User: This is a minibinder design against the phage tail assembly chaperone protein, TAC.

Target: MSKTNHGTTYVVVGDDKHELRLTLKAVKGIEARFGGLAPALHEVQKLSLGATAAVIAIGSGMSTKPKDIEALEEQIFDAGLGNVAPEVLPYLLSALNPAGKSDEEVEKEAAAGNE

Starting design: SDALARFDRVLDEFFRDGKATVRDQNIPQLEALAKMYRKMREKFKRKVEAAKERAESEEGRERLRRLKKVYDALEELLEEVYKVLKKRKEAAQ

How does it sit on the target?

Expert: The binder has 93 residues and three helices, and the prediction cannot place it reliably on TAC. All structures and binding effects here are computed, not measured. Each trial changes the parent, meaning the best design so far.

User: What does Y37T do, in the binder's second helix?

Expert: With the pose uncertain, Y37 has no known partner. The change is predicted to be deleterious. The placement stays unresolved, so there are no contacts to explain why, and Y37 is kept.

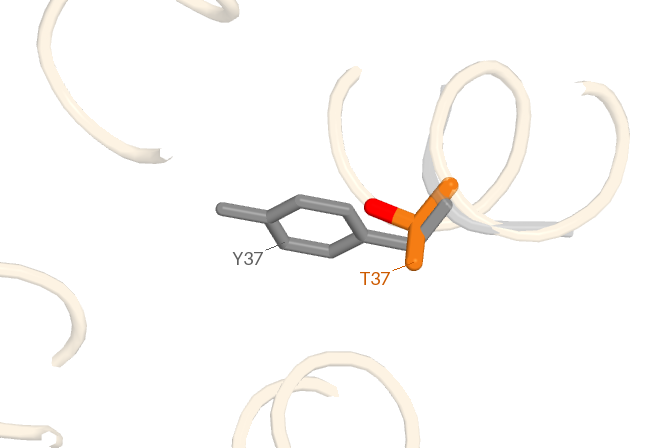
Y37T, with the old binder laid onto the new pose and no target residue near enough to draw; close-ups show old side chains gray, new ones orange and target residues blue. Dashes in these pictures mark polar contacts in a single prediction; some don't hold up in repeat predictions, and the text doesn't count them.

User: And L67N, in the third helix?

Expert: L67 likewise has no contacts that can be trusted. Predicted affinity increases greatly, and this design becomes the parent. Yet N67 has no consistent partner on the target, so direct contacts do not account for the gain.

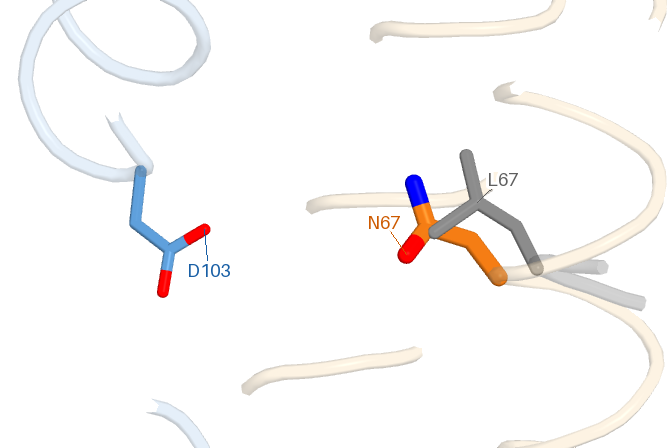
L67N with target D103.

User: What about R66F, next door?

Expert: Binder R66 only grazes target N97. Replacing it is predicted to impair binding severely. F66 rests against target L96 and N97, but binder R6 loses its salt bridge to target E31, and binder L33 and M36 leave target L47 and A85. The ring may find its partners at the expense of the wider fit. R66 stays.

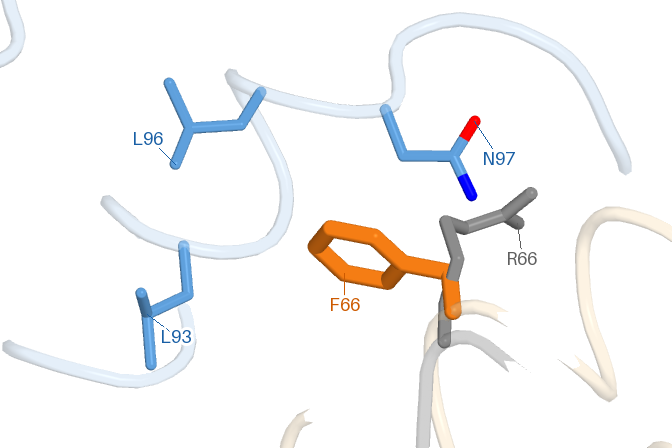
R66F with target L93, L96 and N97.

User: How does A32Q fare?

Expert: A32, in the second helix, just brushes target L47. The change is predicted to be beneficial and is carried forward. Q32 hydrogen-bonds to the backbone of target G82, and binder T21 meets target K46, although binder K35 gives up a hydrogen bond to target N83. Glutamine probably helps by reaching a backbone group that alanine's methyl cannot bond with.

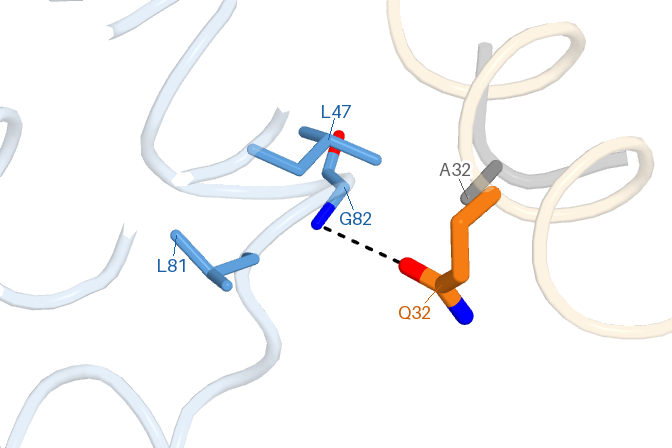
A32Q with target L47, L81 and G82.

User: What does R66F do in this new parent?

Expert: R66 now hydrogen-bonds to target N97 and lies against P98. Predicted affinity decreases sharply, and the parent stands. F66 touches only N97, and binder Q32 loses its bond to target G82, despite some new contacts along the second helix. Both trials suggest that this target loop suits a flexible, polar side chain better than a rigid ring.

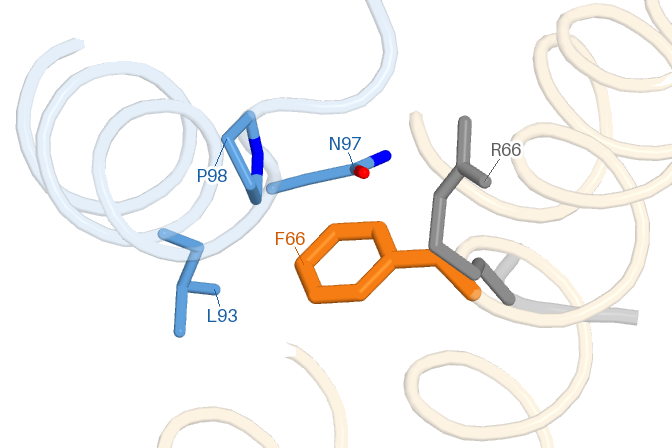
R66F with target L93, N97 and P98.

User: What happens with D17L, in the first helix?

Expert: D17 sits against target H42 and hydrogen-bonds to it. The change is predicted to be deleterious, so D17 remains. Leucine still touches the histidine but cannot accept its hydrogen bond, which is the likely cost. Binder Y37 also stops resting against target Q45.

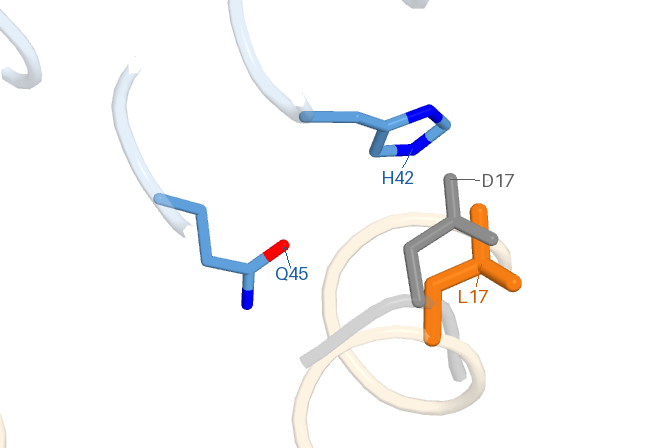
D17L with target H42 and Q45.

User: And K35N?

Expert: K35, in the second helix, leans on target G82. Predicted affinity is about the same, and the parent keeps its lysine. N35 hydrogen-bonds to the G82 backbone and to target N83. Those bonds may simply replace ones made with water, leaving little net gain.

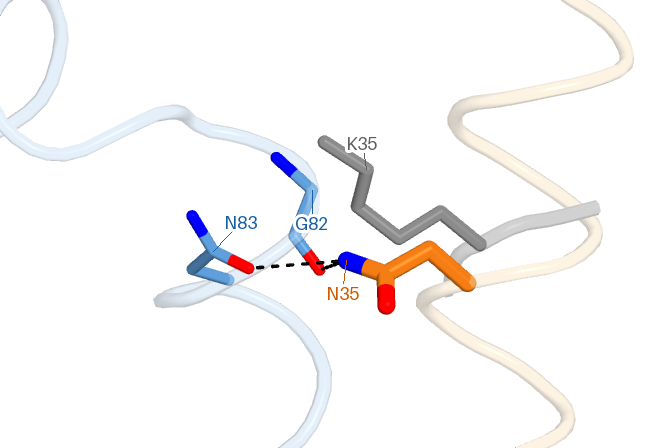
K35N with target G82 and N83.

User: What is the effect of F14A?

Expert: F14, in the first helix, nestles against target L41, Q45 and L89, and its backbone hydrogen-bonds to Q45. Alanine is predicted to impair binding greatly and is not kept. The backbone bond survives, but the side chain reaches only L41. Binder D17 and Q32 also lose their hydrogen bonds, while other contacts form around target Q45 to L47. The ring probably fills a hydrophobic space and steadies the surrounding interface.

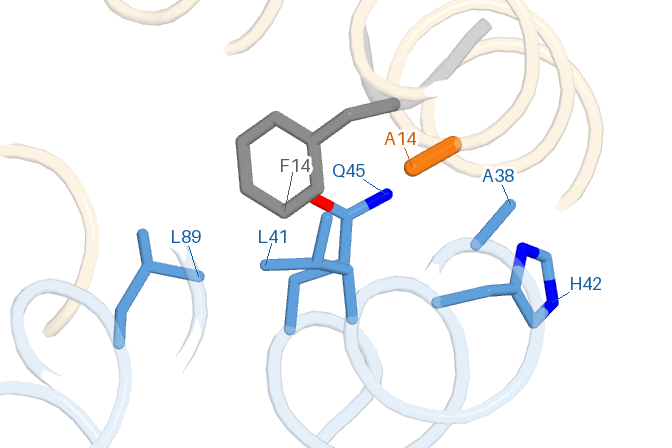
F14A with target A38, L41, H42, Q45 and L89.

User: How about F44Q, in the second helix?

Expert: F44 covers target P90 and L93. The change is predicted to be strongly deleterious, and the parent is retained. Q44 finds no lasting partner, the pose shifts, and binder K35 and M36 lose target G82 and A85. A flexible amide is probably a poor substitute for a flat ring on this nonpolar patch.

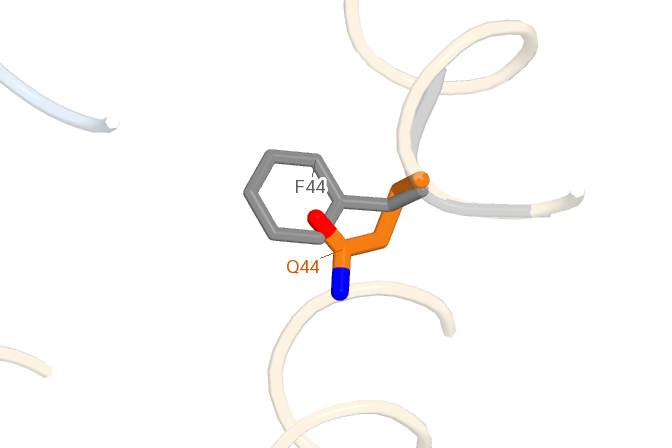
F44Q, with the old binder laid onto the new pose and no target residue near enough to draw.

User: What does R63N do?

Expert: R63, in the third helix, lies against target D103. Predicted affinity decreases steeply, so the arginine stays. N63 merely skims target N97, and binder F7 picks up a contact there too. Arginine's length, and perhaps its positive charge, may suit the acidic stretch around D103, although no salt bridge from R63 is modelled.

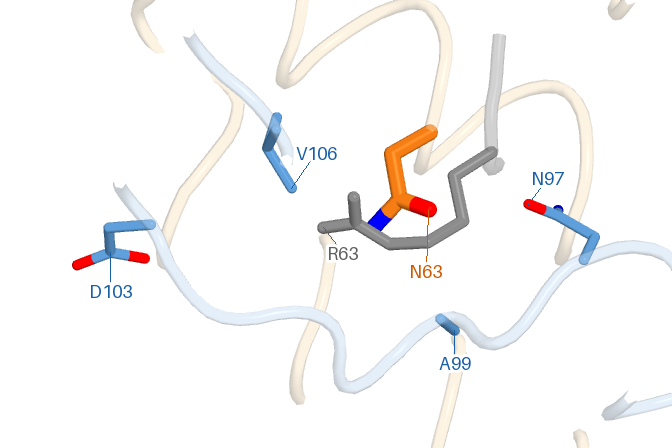
R63N with target N97, A99, D103 and V106.

User: And E13Y, in the first helix?

Expert: E13 makes only glancing contact with target A38. Tyrosine is predicted to be highly deleterious and is dropped. It lies against target A38 and H42, and binder D17 gains a hydrogen bond to target Q45. However, binder V10 loses A38 and binder F44 loses target L93. The added bulk may displace more useful hydrophobic contacts.

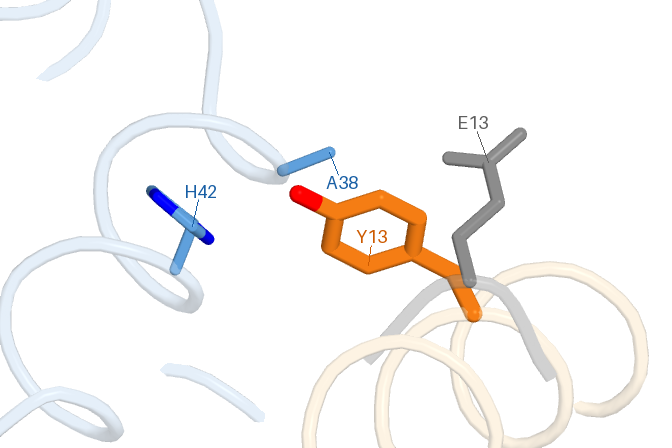
E13Y with target A38 and H42.

User: Returning to position 14, what about F14V?

Expert: The parent's F14 spans target L41, Q45 and L89. Predicted affinity decreases by a wide margin, and F14 is retained. Valine keeps the backbone bond and touches target L41 and H42, but no longer lies against Q45 or L89. Even a new salt bridge from binder D17 to target K46 does not compensate. Together with alanine, this suggests that the site needs size as well as hydrophobicity.

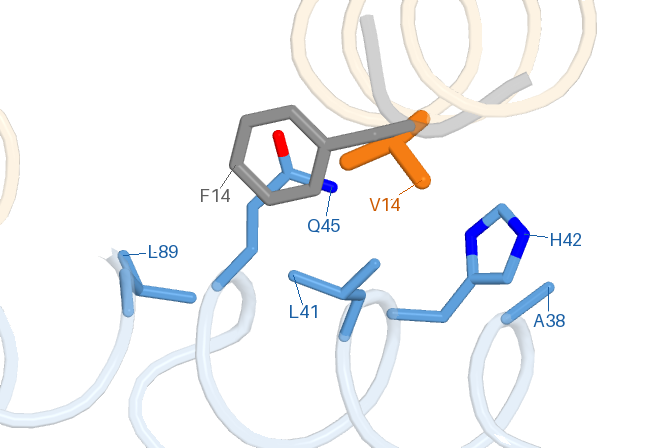
F14V with target A38, L41, H42, Q45 and L89.

User: What happens with V10T?

Expert: V10, in the first helix, touches target A38 and L96. The change is predicted to impair binding, leaving the parent as it is. T10 has the same partners, though binder T21 loses target K46. Threonine matches valine's shape but swaps a methyl for a hydroxyl, which is probably costly between nonpolar neighbours.

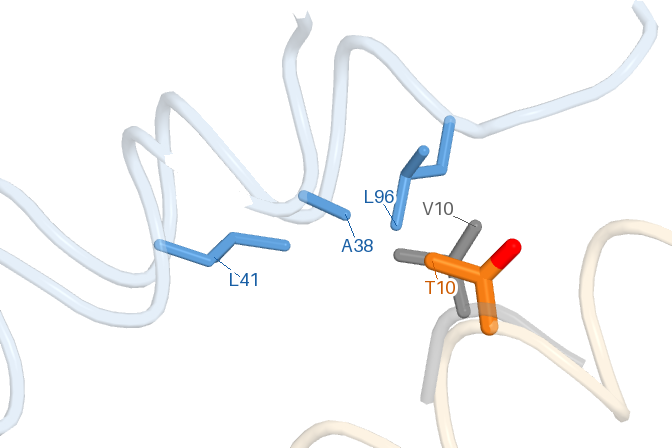
V10T with target A38, L41 and L96.

User: And F44Y?

Expert: F44 still rests on target P90 and L93. Predicted affinity increases, making this the new parent. Y44 keeps P90 but not L93, and binder R6 gains contact with target L96. Unlike glutamine, tyrosine preserves a ring against the proline, which likely explains why it is tolerated. Its hydroxyl has no modelled bond to the target, so the reason for the gain is unclear.

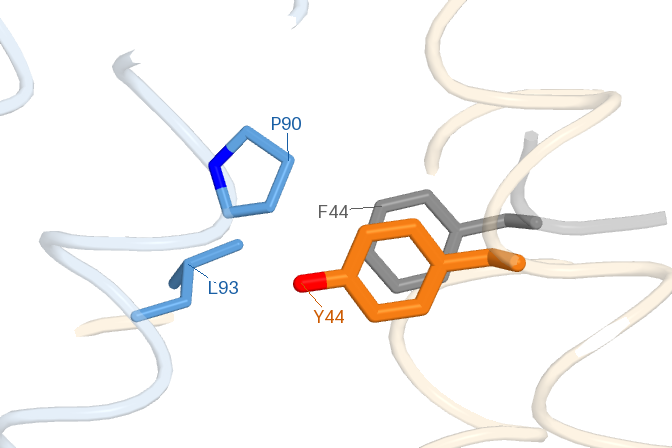
F44Y with target P90 and L93.

User: What does N67L, restoring the original residue, do here?

Expert: In this parent, N67 hydrogen-bonds to target D103. The reversal is predicted to be neutral, and N67 stays. Leucine has no regular partner, binder K47 loses its salt bridge to D103, and binder R6 leaves target L96. The large early benefit of asparagine apparently depends on context; Q32 and Y44 may now support the pose without it.

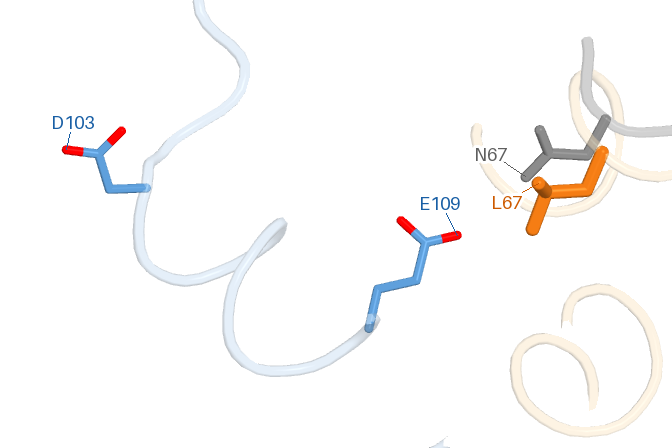
N67L with target D103 and E109.

User: How does R54L fare?

Expert: R54, in the second helix, only just reaches target A110. Predicted affinity is essentially unchanged, so the parent carries on. L54 settles against target V106 and E109, while binder A3 and R66 leave target P98 and binder N67 loses its bond to target D103. The gains and losses may cancel.

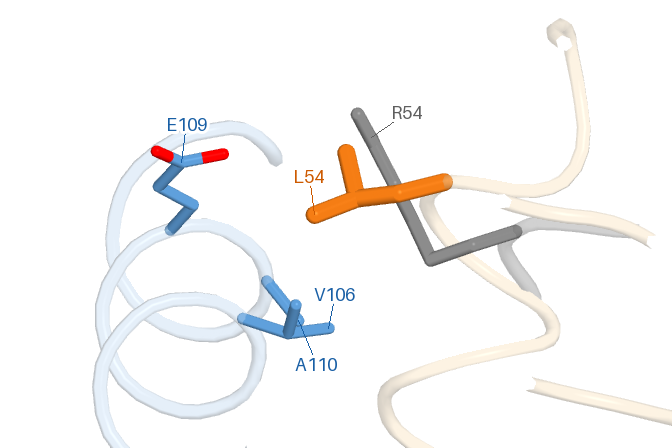
R54L with target V106, E109 and A110.

User: What about L77R, in the third helix?

Expert: L77 has only a faint contact with target Q45. The change is predicted to impair binding heavily and is not adopted. R77 has no stable target partner, and binder R6 loses target L96, which hardly explains so large an effect. Leucine may help hold the binder's own helices together, where a charge would fit poorly.

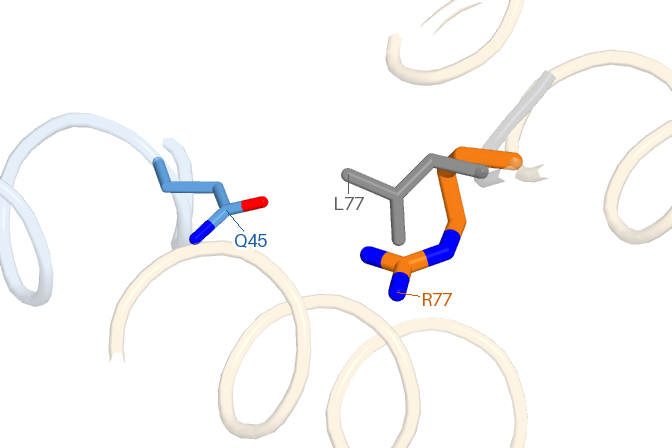
L77R with target Q45.

User: And K47E?

Expert: Binder K47, in the second helix, forms a salt bridge with target D103. Reversing the charge is predicted to be neutral, and K47 is kept. E47 makes no sustained target contact, and binder R66 loses target N97 and P98. Meanwhile, binder R6 and R63 hydrogen-bond to the target backbone at L96 and K101, respectively. These bonds may compensate, and the salt bridge appears dispensable.

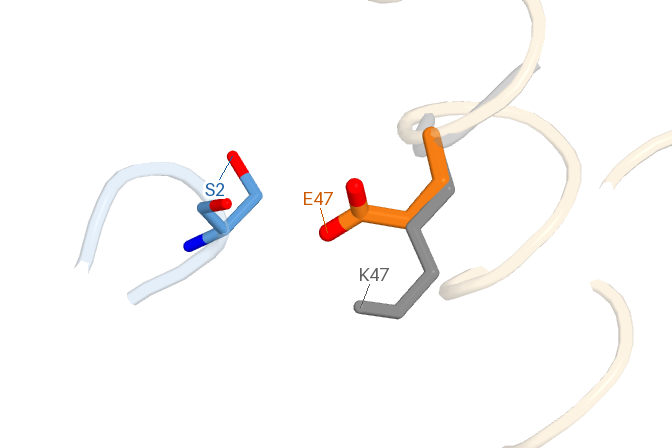
K47E with target S2, the old binder laid onto the new pose.

User: Which design is best overall?

Expert: The one carrying L67N, A32Q and F44Y. It is predicted to bind far better than the start, with a confidently modelled interface.

Final design: SDALARFDRVLDEFFRDGKATVRDQNIPQLEQLAKMYRKMREKYKRKVEAAKERAESEEGRERLRRNKKVYDALEELLEEVYKVLKKRKEAAQ

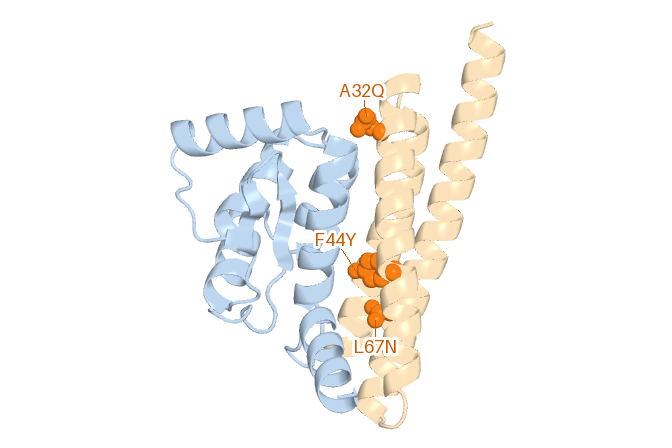
The final complex, with the target pale blue, the binder pale orange and side chains that differ from the start as orange spheres.

User: What does this target want from a binder?

Expert: The predictions favor a hydrophobic centre. That means a large ring at binder position 14 against target Q45 and L89, a nonpolar V10 against target A38 and L96, and an aromatic residue at 44 on target P90, preferably tyrosine. Binder M36 and M40 also cover target P86 and L89, though neither is varied here.

Around that centre, they favor particular polar side chains: binder D17 for target H42, Q32 for the target G82 backbone, R66 for the loop at target N97 and P98, and R63 near target D103 and V106. Binder positions 35, 47 and 54 tolerate the substitutions tried, as does 67 once Q32 and Y44 are present.

The predictions argue against shrinking binder F14 or R63, putting a hydroxyl at 10, removing the ring at 44, adding one at 13 or 66, or placing leucine at 17 or arginine at 77. They favor keeping the central contacts intact over adding new ones at the edge.